The target was a DUF1905 domain-containing protein from the Bacteroidota/Chlorobiota group.

Target sequence: MDMEEALLVDRKALLQKFSGKGGWTYADLPEISPDGNRPFGWLVVKGSIDDYVLSQHKLMAKGDGNLFLSVSAKIRKAIGKEAGDYVQITLYRDESPVEIPEEVIWCFEMEPPEVLENFRAFKESEKKAYLDWIYEAEKEETRVRRITKMLERVSKNKTFHQD

Starting minibinder sequence: NKKKKYAKKIKKAIEEFLGNGKLPKEVKEVLKELEDGKYDEDELIEKLEKAAEKYEGDDDEVFMALLFLILAVEKKEEEIKNQ

The two are predicted to dock like this:
Amino acid sequence: MDMEEALLVDRKALLQKFSGKGGWTYADLPEISPDGNRPFGWLVVKGSIDDYVLSQHKLMAKGDGNLFLSVSAKIRKAIGKEAGDYVQITLYRDESPVEIPEEVIWCFEMEPPEVLENFRAFKESEKKAYLDWIYEAEKEETRVRRITKMLERVSKNKTFHQD
Amino acid sequence: NKKKKYAKKIKKAIEEFLGNGKLPKEVKEVLKELEDGKYDEDELIEKLEKAAEKYEGDDDEVFMALLFLILAVEKKEEEIKNQ
């Protein structure tokens, strides 16, 4: 049941600042292995930092090869903490399957069945890229054009980032 | 040439990292400089750091994209030196 979620970390961590002009706040996560198939080993995680809920949050490797959790000013304000403070960090991989909105499923159903089969076979990140792109549009007419373009590309088995 | 190939690789990676079809203006400008190949790496990183400072806590998506670019530029410099 819940045991299948891969716990990555559950501990207190010191908030630190990067050495450099930005001085951005982070928590070091040396125990988490980077994804060797991605630039900078980035991973998508969910969980919490103190009482602040994290979802679809990305970790990246820094110069020493260790992953880190960036703790933005928004997060720091919400939890009332800054560099030099300790926080409780609990993280899991965020491997939630991408859900296809019903209106988009209906559009796939108007196409030959292999179009939806192509889409479902894509990596979750590529599915998300298409759907995020569609729903970033504020106007319905733009969303419809983007759905149409997606269907054309998917029928040719092309992912979002593929030429 | 290696710089153009690397710039295209970074562009694809940042588009996947952001997960949307819109690249922030500052990201687009840096990608163009990387494609041109006529830039000083230290000055480019300084420009990126200043831009990232403006977006921290304001637009976390843009902030993370700029941080990704800083790391990418630093990584490219190391790879060139190690060849």

All structures and binding outcomes described here were predicted by computation, not measured.

Design 1 introduced E16V/K22R/E49D/A72F into the binder and greatly underperformed the starting sequence, the initial reference, in silico. In the reference, binder E16 on helix 1 lay against target W42, and binder A72 on helix 4 against target F40. The other two positions were peripheral. The variant could not be placed reliably on the target, so any crowding of F40 by the new phenylalanine remained conjecture.

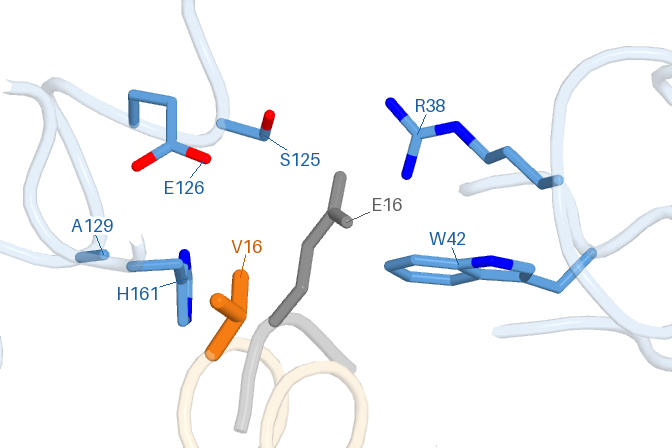
E16V near target R38 and W42, overlaid on the reference pose, with the old side chain gray, the new one orange and target residues blue. Each close-up shows one of several predicted models, with close polar atoms joined by dashes; some don't hold up in repeat predictions, and the text doesn't count them.

Design 2, E16K/L67M/K75R, also underperformed in silico by a wide margin. Binder L67 on helix 4 had occupied a hydrophobic patch of target W24, M60 and F68, while binder K75 had rested on target F40. Methionine and arginine were conservative replacements, whereas E16K reversed a charge, but without a dependable model of the complex the cause was unresolved.

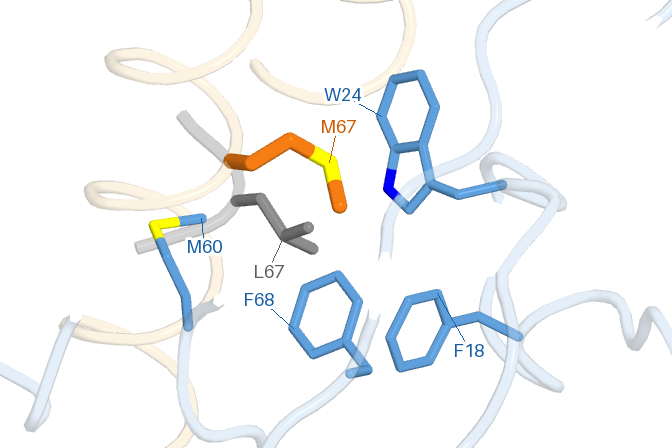
L67M beside target F18, W24, M60 and F68.

With E15V/E16S/L67R, design 3 heavily underperformed in silico. Binder E15 had made no persistent contact. Serine shortened the side chain facing target W42, and arginine brought a charge to the hydrophobic patch around target W24. Either could have been costly, although the binding mode was too uncertain to show it.

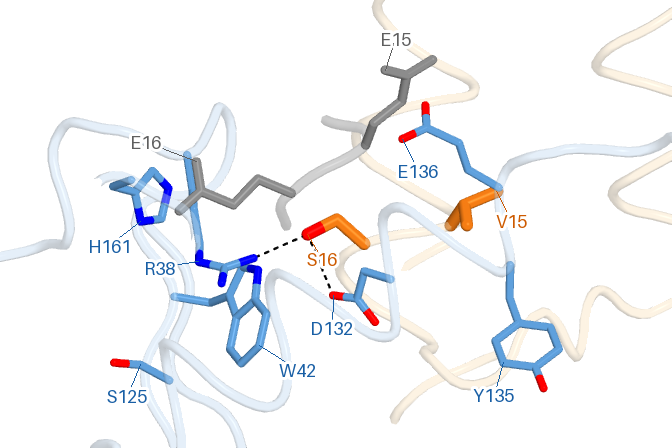
E16S/E15V with target R38, W42, E136 and H161.

Design 4 carried N20S/E56V/A72L and strongly underperformed in silico. Binder E56 on helix 3 had contacted target W24 and S72 and formed a salt bridge with target R76, which valine cannot do. Leucine added bulk facing target F40, while binder loop residue N20 had only grazed target F160. No reliable pose emerged to distinguish these effects.

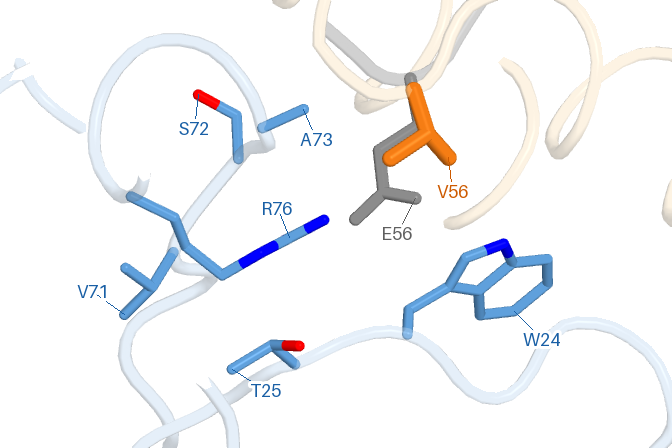
E56V overlaid on the reference pose, near target W24, S72, A73 and R76.

Design 5, E46D/G57E/M64Q, outperformed the reference in silico. Where binder G57 had only skimmed the surface, glutamate lay against target A73 and formed a salt bridge with target K77. On helix 4, binder M64 had contacted target S70; glutamine instead hydrogen-bonded to target H57 and the backbone of target K58. Binder position 46 stayed out of contact.

Nearby, binder E56 gained hydrogen bonds to the backbone of target A73 and K74, and binder E61 paired with target K58, although binder L67 lost target M60. Polar side chains appeared to suit this polar, basic region, but their contributions were not separated. All three edits were carried forward in the new reference.

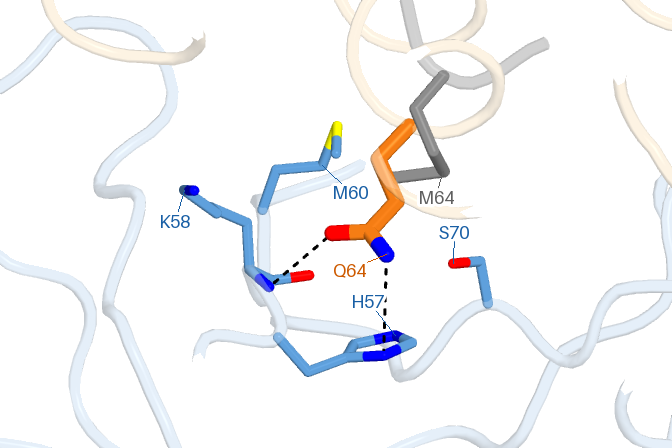
M64Q among target H57, K58, M60 and S70.

E53F/E56L/Q64T, in design 6, underperformed severely in silico. Binder E53 had only brushed target W24. Leucine at position 56 could not keep the salt bridge to target R76, and threonine was probably too short to reproduce the hydrogen bonds of binder Q64. These remained chemical inferences, as the variant had no trustworthy pose.

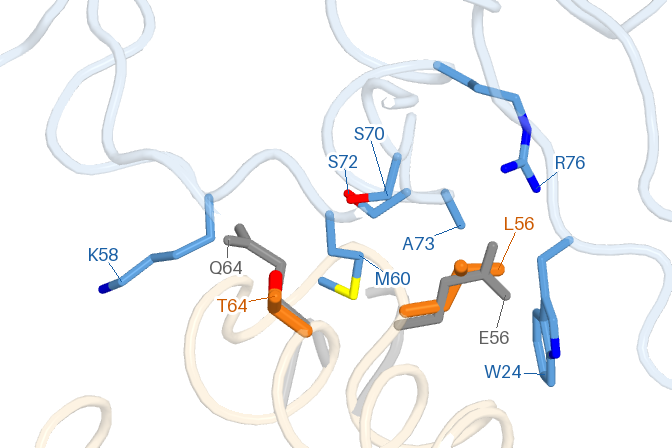
E56L/Q64T overlaid on the reference pose, with target W24, K58, S72 and R76.

Design 7 combined A13I/E15K/E16M/Q64L and greatly underperformed in silico. On helix 1, I13 added target W42 to its contact with target P39, and binder K15 reached target E136 and E138. Binder M16 still lay against W42 but lacked the salt bridge that glutamate made with target R38 in the reference. Binder L64 gave up the glutamine's hydrogen bonds and made only glancing contact. The pose shifted, and binder L71 left target F40 and M60. The lost interactions apparently outweighed the new ones.

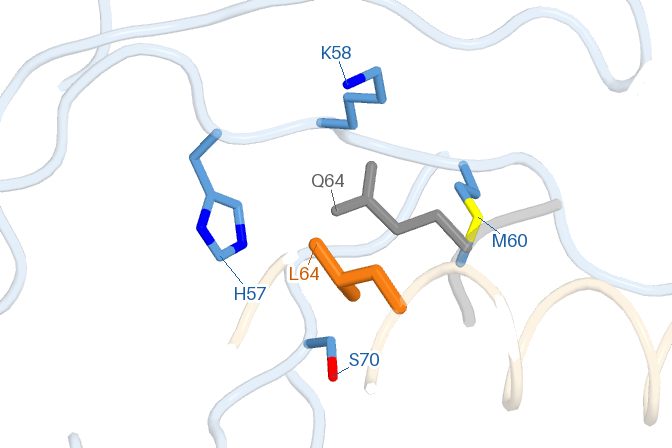
Q64L with target H57, K58, M60 and S70.

In design 8, E49D/E56K/E57R led to marked underperformance in silico. Binder position 49 exchanged contact with target W24 for a hydrogen bond to the backbone of target G22. The two charge reversals removed the salt bridges to target R76 and K77, leaving binder K56 in marginal contact and R57 with no steady partner. Binder Q64 also lost its hydrogen bond to target H57. Repulsion from the basic target helix was a plausible cause.

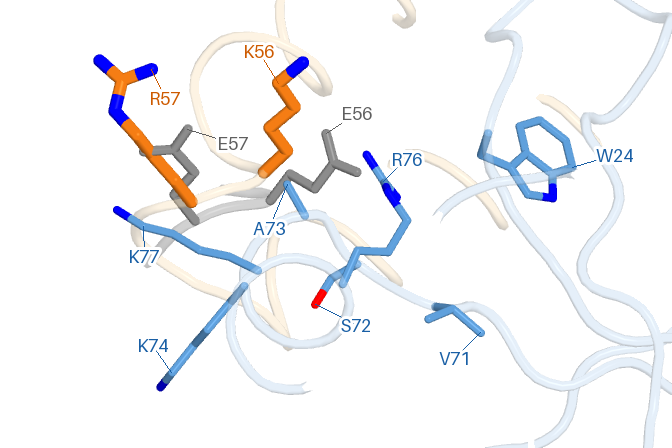
E56K/E57R facing target S72, A73, R76 and K77.

Design 9, K9R/F17L/Q64W/F68H, underperformed by a large margin in silico. Binder K9 had been peripheral, but binder F17 had lain against target W42, K58 and M60, and binder F68 against target P39, F40 and M60. The edits made these central aromatics smaller or more polar and put a bulky ring in place of the hydrogen-bonding Q64. The predicted arrangement was too uncertain to single out any one change.

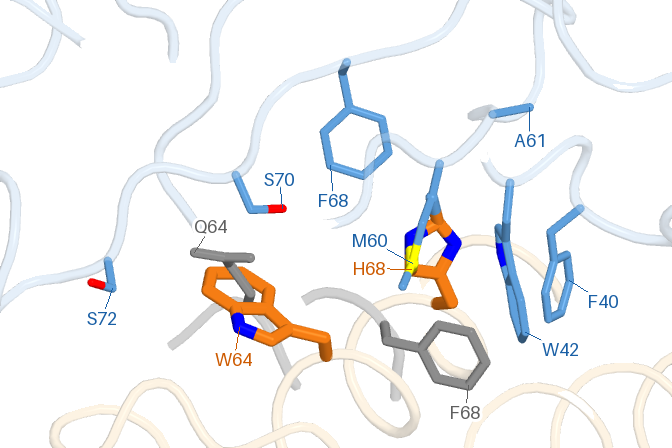
Q64W/F68H near target F40, W42, M60 and S70.

Design 10 contained E15D/E56Q/L67F and substantially underperformed in silico. Binder position 15 remained unengaged. Binder Q56 kept the hydrogen bond to the backbone of target A73 but lost target W24 and the salt bridge to target R76, suggesting that the charge mattered. Binder F67 spread across target F18, W24, F68 and S70, yet binder L71 lost target F40 and M60. The larger ring may have disturbed the seating of helix 4.

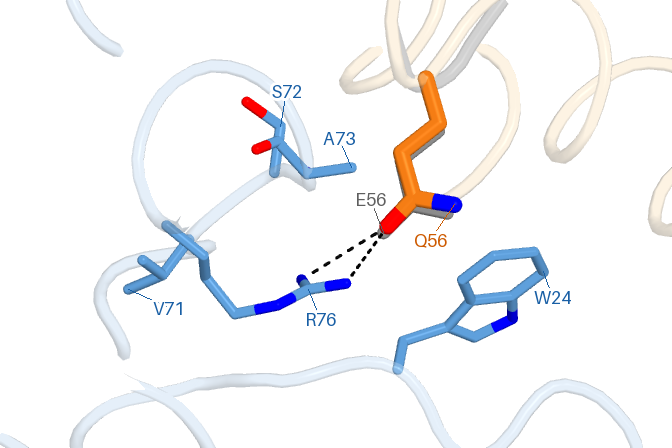
E56Q beside target W24, S72, A73 and R76.

For design 11, E15R/E16P/A52I/A72D, the result was pronounced underperformance in silico. Proline removed the acid that had paired with target R38 and may have distorted helix 1. Isoleucine enlarged an alanine lying against target W24, and aspartate placed a charge beside target F40. No credible complex was obtained in which to check these explanations.

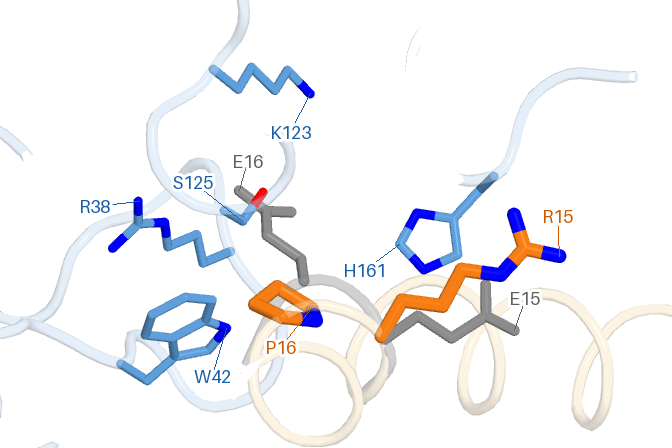
E16P/E15R overlaid on the reference pose, near target R38, W42, K123 and H161.

Design 12, Y6W/K12D/N20G/D60E, outperformed the reference in silico. Binder Y6 had scarcely reached target F40, whereas the larger tryptophan lay against it. On helix 4, E60 kept the aspartate's hydrogen bond to target S72 and also reached target H57. Binder position 12 made no contact before or after, and G20 gave up most of the asparagine's contact with target H161, which binder E15 now met.

Binder A13 gained target F40 and binder L67 regained target M60, while binder F68 lost M60 and binder E61 lost its salt bridge to target K58. Fuller coverage of F40 and the longer acid may both have helped. All four edits passed into the new reference.

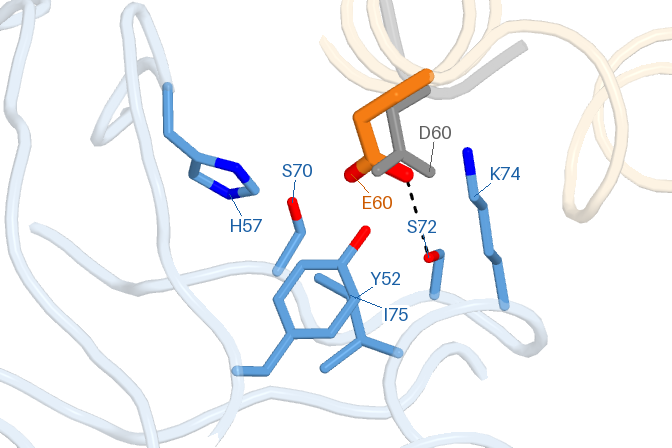
D60E with target H57, S70, S72 and K74.

Design 13, K22E/L67I/I70H, performed on a par with the reference in silico. Binder I67 preserved the leucine's contacts with target W24 and M60 and added target F68. Binder H70 settled against target K21 and W24, which the isoleucine had hardly engaged, while binder E22 only grazed target E136. Losses may have offset these gains: binder E49 and A52 left W24, and binder E16 lost a salt bridge to target K123. The edits were not retained.

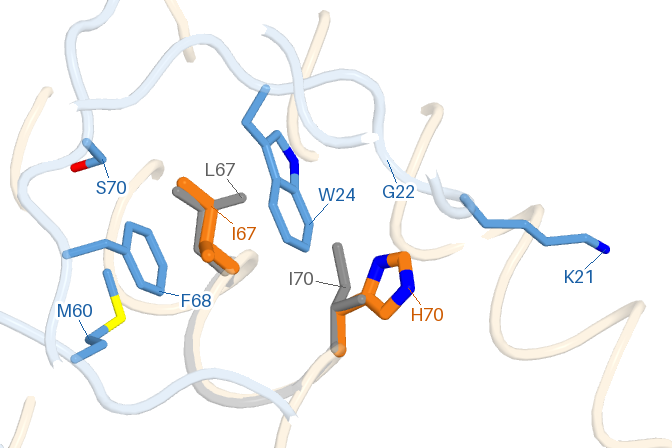
L67I/I70H near target K21, W24, M60 and F68.

E15K/D42E/E49D/L67I gave design 14, which roughly matched the reference in silico and was not carried forward. The longer binder E42 formed a salt bridge with target K21, binder D49 hydrogen-bonded to target W24, and binder I67 again held W24 and M60. Conversely, binder K15 drew back from target H161, binder A52 and E56 lost W24, and binder E16 lost target K123. E15K and E49D were tolerated here, suggesting that other edits drove the earlier declines in which they featured.

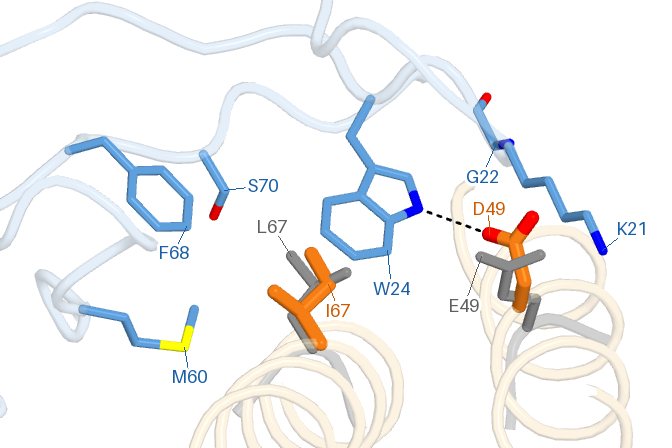
E49D/L67I with target K21, G22, W24 and M60.

Design 15, K9Q/E57Q/Q64T/L67A, greatly underperformed in silico. Binder Q9 kept little of the lysine's contact with target P39 and F40. Binder Q57 still touched target A73 but lost the salt bridge to target K77. Binder T64 no longer hydrogen-bonded to the backbone of target K58, and binder A67 retained target W24 but not M60. Each edit thus reduced its own contacts, and binder W6 also left F40, so the decline may have been cumulative.

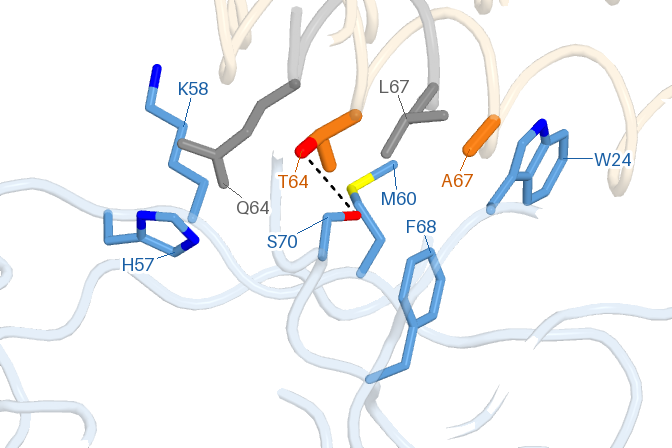
Q64T/L67A among target W24, H57, K58 and M60.

Design 12 was therefore the best overall. Carrying Y6W/K12D/N20G/E46D/G57E/D60E/M64Q, it far outperformed the starting sequence in silico and had a confidently predicted interface.

Final sequence: NKKKKWAKKIKDAIEEFLGGGKLPKEVKEVLKELEDGKYDEDELIDKLEKAAEKYEEDDEEVFQALLFLILAVEKKEEEIKNQ

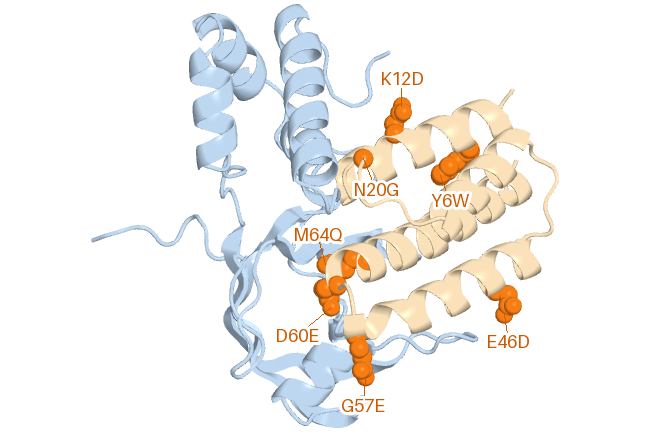
The final complex, with the target pale blue, the binder pale orange and side chains that differ from the start as orange spheres.

Overall, the predictions favored a hydrophobic center bordered by acidic and hydrogen-bonding residues, although no edit was tested alone. Binder aromatics W6, F17, F63 and F68, together with L71, covered target W24, F40, W42, M60 and F68. Binder position 67 accepted leucine or isoleucine, whereas alanine, methionine, phenylalanine and arginine appeared only in much poorer designs, as did larger or charged replacements for binder A72.

Around this center, the predictions favored glutamate at binder position 16 for target R38 and K123, at 56 and 57 for target R76 and K77, and at 60 for target H57 and S72. Glutamine was preferred at binder position 64, within hydrogen-bonding reach of the backbone of target K58. The changes to avoid, on this computed evidence, were neutralizing or reversing the acids at 16, 56 and 57, making position 64 shorter or hydrophobic, and adding peripheral contacts at the expense of these central ones.